Interviewer: The target is a bacterial glyoxalase: MKAIKLRPFIPSGEDYELAMRFFEELGFEKGYSDSGLSIFRSGEQEFFLQNYHNQEMQHNLMVELEVENLDDCWQQIDVIAKSGLYPIRAKEPMDYPWGKREVHLVDPAGVCWHISQTK

The starting nanobody, numbered sequentially, is: QVQLQESGGGLVQAGGSLRLSCAASGSISSFYLLGWYRQAPGKQRELVAVIIRGSAGYADSVKGRFTISRDNAKNTVYLQMDSLRPEDTAVYYCNADEMSPNGGDYWGQGTQVTVSS

In silico complex, binder last:
């Protein structure tokens, strides 16, 4: 098998519109979008935001997103978190044992994103 | 809501062993992250060992010498430190984090480990 693209389906939680605004503010570009599904892109990386709520799935899903400049991403994430507009939480950048510096971001659905940069 | 209390620190000769314990005042079984950090004088706090969803990871400086583990029945996290070196001298902190939108990042007060040559 020679894959061309891999795109996960990420649940929005209960408030699909709020989740869409969060990911746009975080810097993803929204492409195709309807009431049930939206495609978000950053560079060549894509995911589907699905209008779907399942607390068990949301609590157990983990996503890693490697970025070019983690400090720039952290500044943006910190501002968004401090705005109070979204039910999110972010843990400051730390060096982790697997050789990456990471920000851990809980999105509005409760999904944990490991925003990383190779050290 | 959860309080963490480290114990087991102290003075030990190089090559020796210590076992740190971190007792939680409540259940830790559902926590996303359980970890041990250390901070030597004049240095930044660094991650030593972590469990995320049951997967353990270690800083390169301690890999093969330190082991993180948990006992959910006792609500306790452990750091077994073997083959200790003077450069392991630091205050060791326990961290437990729920990683939820409404918080739940808990830290202990720290326990001193001093390794003499």
């Amino acid at each position: 098998m020679k894959a061309i693209k891999l795109r996960p389906f990420i649940p929005s939680g209960e408030d699909y519109e709020l989740a869409m605004r969060f990911f746009e503010e975080l810097g993803f570009e929204k492409g195709y979008s309807d009431s049930g599904l939206s495609i978000f892109r950053s560079g060549e990386q894509e995911f589907f935001l699905q209008n779907y709520h399942n607390q068990e799935m949301q609590h157990n899903l983990m996503v890693e997103l490697e970025v070019e400049n983690l400090d720039d991403c952290w500044q943006q994430i910190d501002v968004i978190a401090k705005s109070g507009l979204y039910p999110i939480r972010a843990k400051e950048p730390m060096d982790y044992p697997w050789g990456k510096r990471e920000v851990h971001l809980v999105d509005p659905a409760g999904v944990c994103w490991h925003i990383s940069q190779t050290k | 809501q959860v309080q963490l209390q480290e114990s087991g620190g102290g003075l030990v000769q190089a090559g020796g062993s210590l076992r740190l314990s971190c007792a939680a005042s409540g259940s830790i079984s559902s926590f996303y992250l359980l970890g041990w950090y250390r901070q030597a004088p004049g240095k930044q706090r660094e991650l030593v060992a972590v469990i995320i969803r049951g997967s353990a990871g270690y800083a390169d400086s301690v890999k093969g010498r330190f082991t993180i583990s948990r006992d959910n029945a006792k609500n306790t996290v452990y750091l077994q430190m073997d083959s200790l070196r003077p450069e392991d001298t630091a205050v060791y902190y326990c961290n437990a984090d729920e990683m939820s939108p409404n918080g739940g990042d808990y830290w202990g007060q720290g326990t001193q480990v001093t390794v003499s040559s």

Designer: Every structure and outcome here is a computed prediction, untested by experiment.

Interviewer: What do p.Phe31Met and p.Ser100Arg do to the starting design?

Designer: The modelled interface holds level, so the start remains the reference, although it has no reliable binding position. The mutant's Arg100, in CDR3, rests against target His59, and its backbone hydrogen-bonds to target Arg89. Met31, in CDR1, finds no consistent partner.

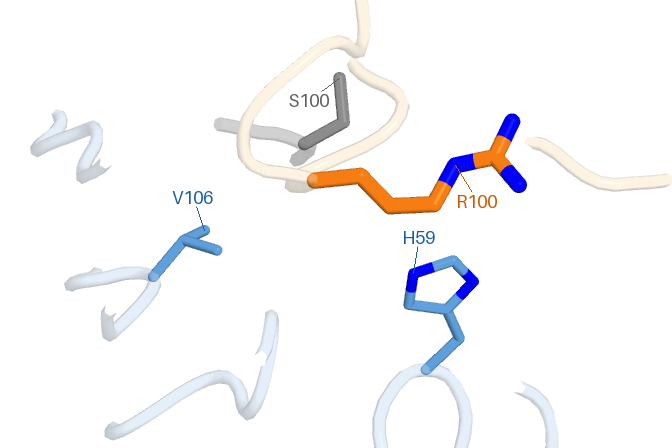
Mutation p.Ser100Arg beside target His59 and Val106, with the old side chain gray, the new one orange and target residues blue. Here and below, any dashes link polar atoms that lie close in one sampled model; the text follows the consensus of the predictions, so the two can differ.

Interviewer: And p.Tyr58Phe with p.Gly103Ser?

Designer: Little changes. CDR2 loses a hydroxyl and CDR3 gains one, but the nanobody's placement stays uncertain.

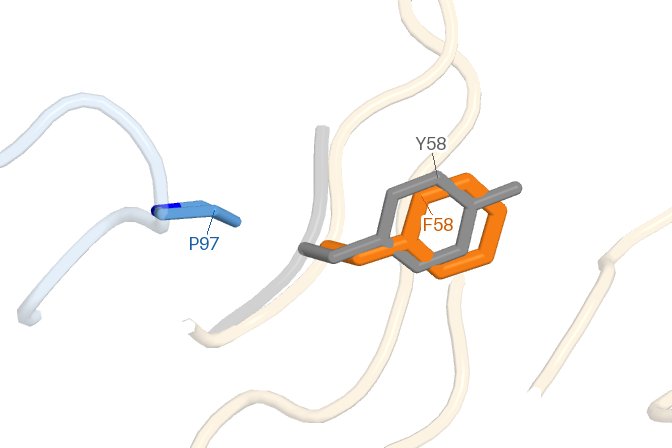
Mutation p.Tyr58Phe with target Pro97.

Interviewer: What about p.Asp97Gly and p.Asp105Leu?

Designer: The modelled interface deteriorates. Two negative charges leave CDR3, but neither version docks convincingly, so contacts cannot say why.

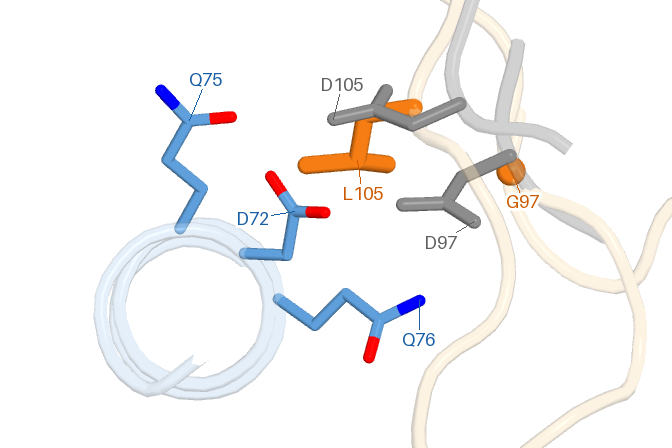
Mutations p.Asp105Leu and p.Asp97Gly, with the old binder laid onto the new pose, and target Asp72, Gln75 and Gln76.

Interviewer: How do p.Leu33Glu and p.Pro101Arg fare?

Designer: They improve the modelled interface, and this mutant becomes the reference. A defined pose appears, with Glu33 in CDR1 forming a salt bridge to target Lys91. Arg101 in CDR3 lies along target Pro87, Pro108 and Gly110, hydrogen-bonding to the Pro108 backbone. Either mutation could be responsible.

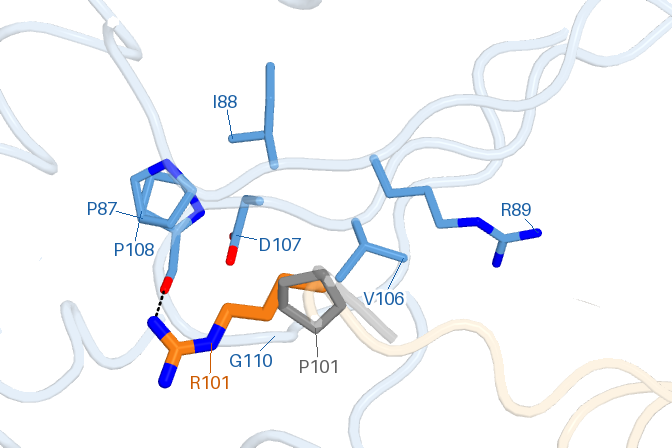
Mutation p.Pro101Arg among target Pro87, Pro108 and Gly110.

Interviewer: Suppose that reference takes p.Asp97Gly and p.Ser100Gln?

Designer: The modelled interface deteriorates sharply, and the pose is no longer reliable. Binder Ser100 only grazes the target, whereas binder Asp97 bridges target Arg89 and Lys91. Removing that acid seems the likelier cause.

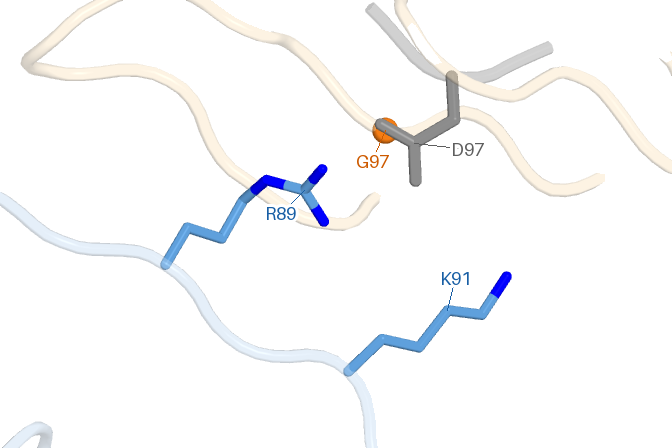
Mutation p.Asp97Gly with target Arg89 and Lys91.

Interviewer: And p.Tyr58Asp with p.Ser100Arg?

Designer: The modelled interface improves greatly, giving a new reference. Where serine brushes target Arg89 and Val106, the longer Arg100 reaches target His59, packing against it and hydrogen-bonding. Binder residue 58 skims target Pro97 either way. Contacts point toward the arginine, though it brings no gain alongside Met31 in the starting design, so context may matter.

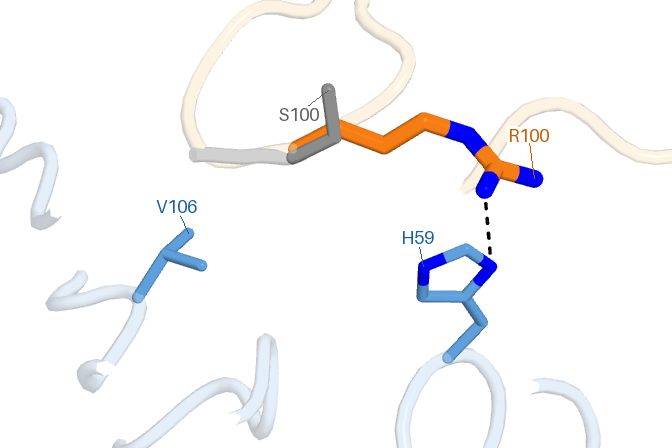
Mutation p.Ser100Arg with target His59 and Val106.

Interviewer: What happens with p.Gly57Trp and p.Asp105Glu?

Designer: The modelled interface deteriorates, despite new contacts. Trp57 in CDR2 packs against target Pro97 and Trp98, and Glu105 bridges target Arg89 and Lys91, where the old residues hardly touch. However, binder Tyr32, Ile52 and Asp60 lose contacts with target His114, Tyr96 and Lys119, respectively. The bulky tryptophan may shift the nanobody.

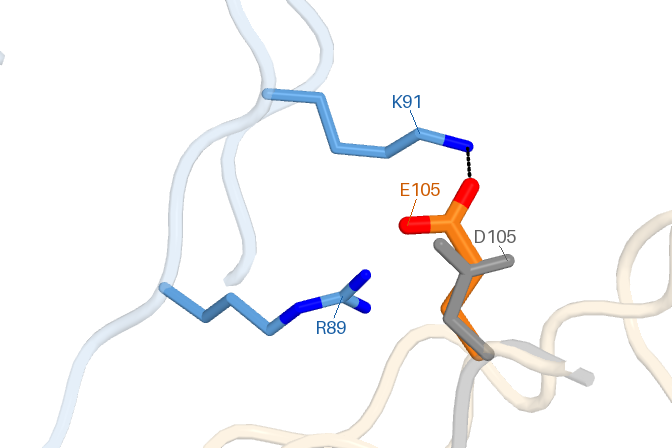
Mutation p.Asp105Glu with target Arg89 and Lys91.

Interviewer: How about p.Gly57Asp and p.Arg100Lys?

Designer: There is a large deterioration in the modelled interface. Lys100 keeps the charge but loses target His59, suggesting that arginine's flat, hydrogen-bonding tip matters. Asp57 leans on target Pro97, while binder Asp60 again loses target Lys119, so replacing the glycine may also contribute.

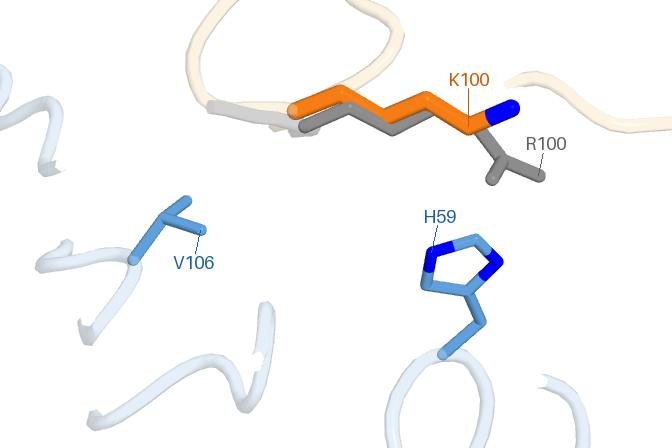
Mutation p.Arg100Lys with target His59 and Val106.

Interviewer: And p.Glu33Pro with p.Asp105Leu?

Designer: The modelled interface deteriorates severely, leaving no dependable pose. Proline cannot make the salt bridge to target Lys91 and may distort CDR1. Leucine also removes an acid near target Arg89.

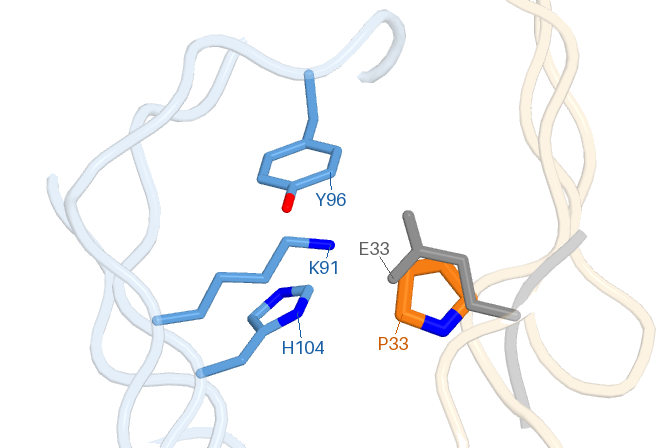
Mutation p.Glu33Pro with target Lys91, Tyr96 and His104.

Interviewer: What comes of p.Arg53Pro and p.Arg101His?

Designer: This pair makes the modelled interface deteriorate. In CDR2, Pro53 keeps contact with target Met62 but lacks arginine's hydrogen bonds to target Asn60 and the His59 backbone. His101 touches target Pro87 and Ile88, giving up Val106, Pro108 and Gly110. Binder Val50 also takes over target Tyr96 from binder Ile52.

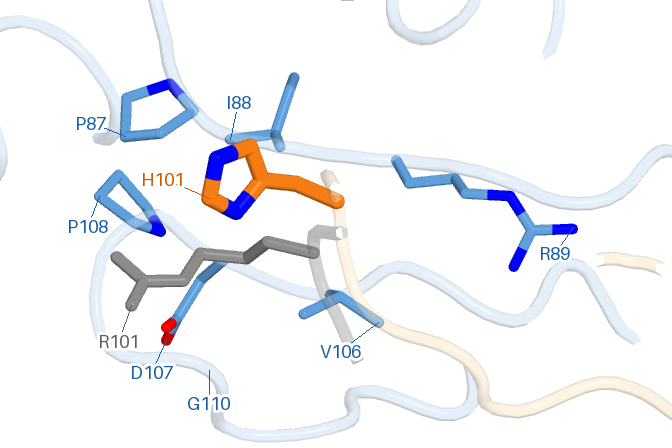
Mutation p.Arg101His with target Pro87, Ile88 and Pro108.

Interviewer: And p.Asp58Ser with p.Arg101Pro?

Designer: The modelled interface is essentially unchanged, and the reference stays. Pro101 loses the hydrogen bond to target Pro108 but still covers target Pro87, Val106 and Gly110. Ser58 remains peripheral, while binder Lys63 gains a hydrogen bond to the backbone of target Pro97. Arg101 thus looks dispensable, hinting that Glu33 matters more in their joint gain.

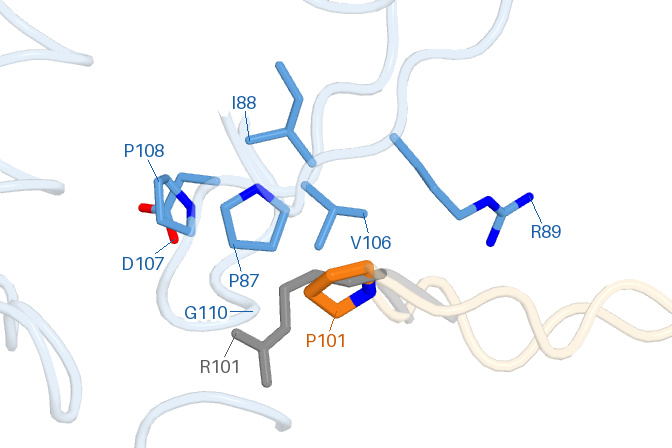
Mutation p.Arg101Pro with target Pro87, Val106 and Gly110.

Interviewer: What do p.Asn102Glu and p.Asp105Glu bring?

Designer: An improvement in the modelled interface, making this mutant the reference. One carbon longer than aspartate, Glu105 turns a glancing contact with target Arg89 into a salt bridge. That suggests Trp57 is the problem in the earlier pairing. Binder residue 102 has no steady partner before or after, though its new charge could help.

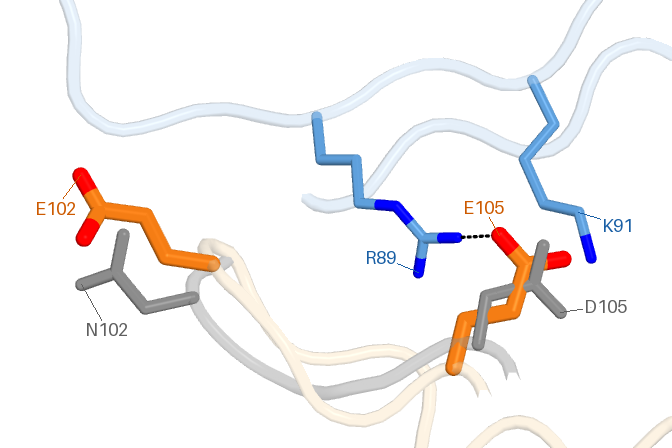
Mutations p.Asp105Glu and p.Asn102Glu with target Arg89 and Lys91.

Interviewer: How do p.Tyr32Leu and p.Glu33Ser compare?

Designer: The modelled interface deteriorates markedly. Leu32 still meets target Met62 and Cys112 but loses tyrosine's packing and hydrogen bond with target His114. Ser33 drops the bridge to target Lys91. New contacts from binder Arg53, Arg101 and Gly103 apparently cannot compensate.

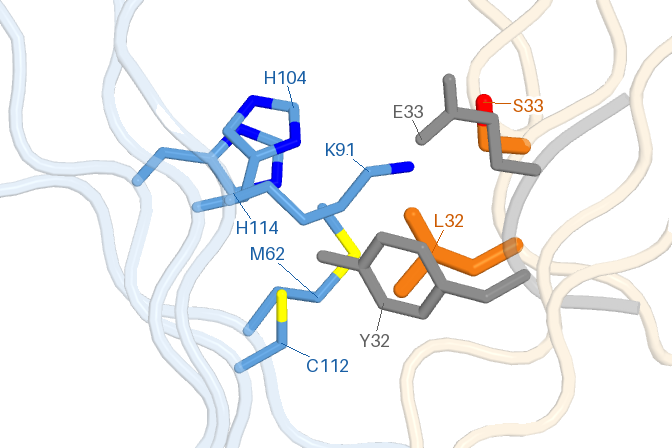
Mutations p.Tyr32Leu and p.Glu33Ser with target Met62, Lys91 and His114.

Interviewer: And p.Val50Ser with p.Gly103Ser?

Designer: They cause a steep deterioration in the modelled interface. Val50 in CDR2 packs against target Pro97 and Trp98, whereas small, polar serine only brushes target Tyr96 and Pro97. Binder Ser55 also loses Trp98, although binder Arg100 regains packing on target His59. Binder residue 103 grazes target Arg89 either way, so lost hydrophobic contact is the likelier explanation.

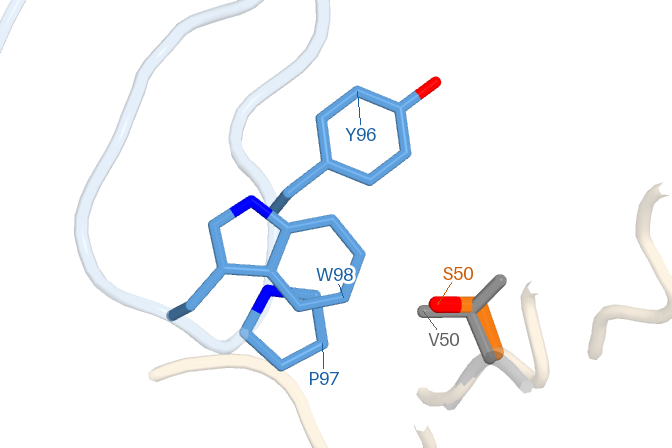
Mutation p.Val50Ser with target Tyr96, Pro97 and Trp98.

Interviewer: What about p.Asp58Met and p.Met99Tyr?

Designer: The modelled interface deteriorates. In CDR3, Tyr99 keeps methionine's contact with target Lys91 and trades target Val106 for Cys112 and His104, hydrogen-bonding to the histidine. Met58 stays marginal. Binder Ser55 and Asp60 lose target Trp98 and Lys119, so the rigid ring may fit at its surroundings' expense.

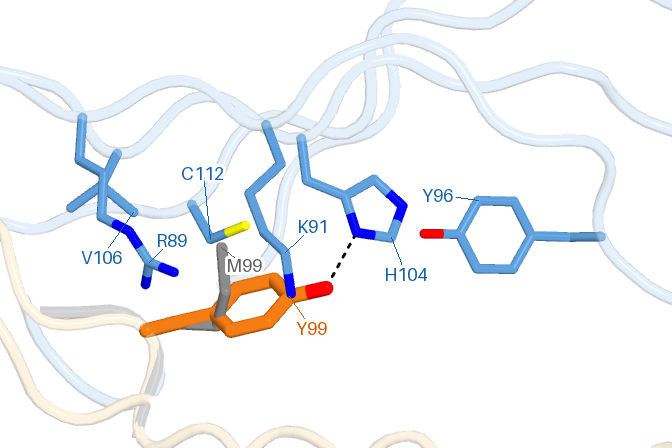
Mutation p.Met99Tyr with target Lys91, His104, Val106 and Cys112.

Interviewer: And p.Glu33Lys with p.Asp58Asn?

Designer: Here too the modelled interface deteriorates. Lys33 hydrogen-bonds to target Tyr96 and His104, but puts a positive charge beside target Lys91, probably replacing attraction with repulsion. Asn58 still just skims target Pro97. Binder Arg100 gains packing on target His59, while binder Ser55 loses target Trp98.

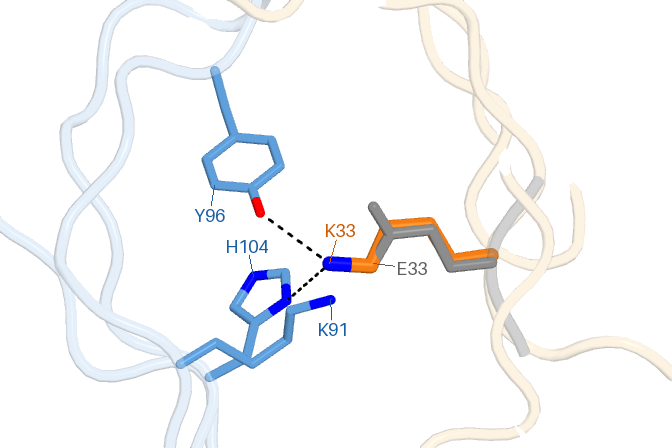
Mutation p.Glu33Lys with target Lys91, Tyr96 and His104.

Interviewer: Which design comes out best overall?

Designer: The one carrying p.Leu33Glu, p.Tyr58Asp, p.Ser100Arg, p.Pro101Arg, p.Asn102Glu and p.Asp105Glu. Its modelled interface is confidently placed and greatly improved over the start: QVQLQESGGGLVQAGGSLRLSCAASGSISSFYELGWYRQAPGKQRELVAVIIRGSAGDADSVKGRFTISRDNAKNTVYLQMDSLRPEDTAVYYCNADEMRREGGEYWGQGTQVTVSS

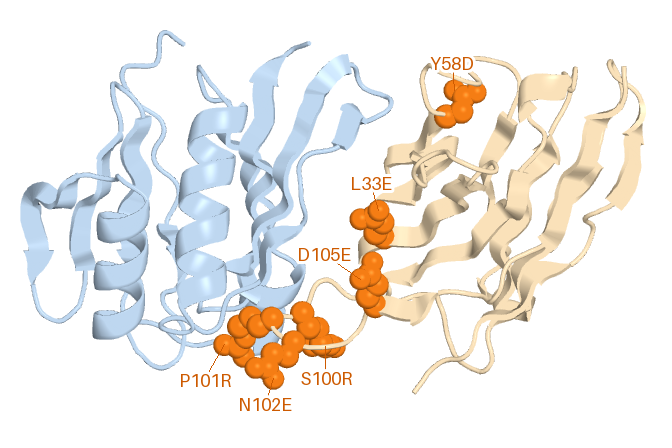
The final complex, with the target pale blue, the binder pale orange and side chains that differ from the start as orange spheres.

Interviewer: What does this target want from a binder?

Designer: The predictions favor acids at binder positions 33, 97 and 105, facing target Arg89 and Lys91, with framework Asp60 meeting target Lys119. They also favor hydrophobic cover for target Met94, Tyr96, Pro97 and Trp98, supplied by binder Tyr37, Leu47, Val50 and Ile52. Binder Tyr32 offers a ring and hydroxyl to target His114, binder Arg53 hydrogen-bonds to target His59 and Asn60, and flexible binder Met99 fits against target Lys91 and Val106.

Arginine looks preferable at binder position 100, although its His59 contact is not steady in the final design, while position 101 appears to accept arginine or proline. Mutants that remove or reverse the acids facing target Arg89 and Lys91, replace binder Gly57, make position 50 polar or put a ring at 99 all fare worse. Since every mutation comes paired, these preferences remain inferences.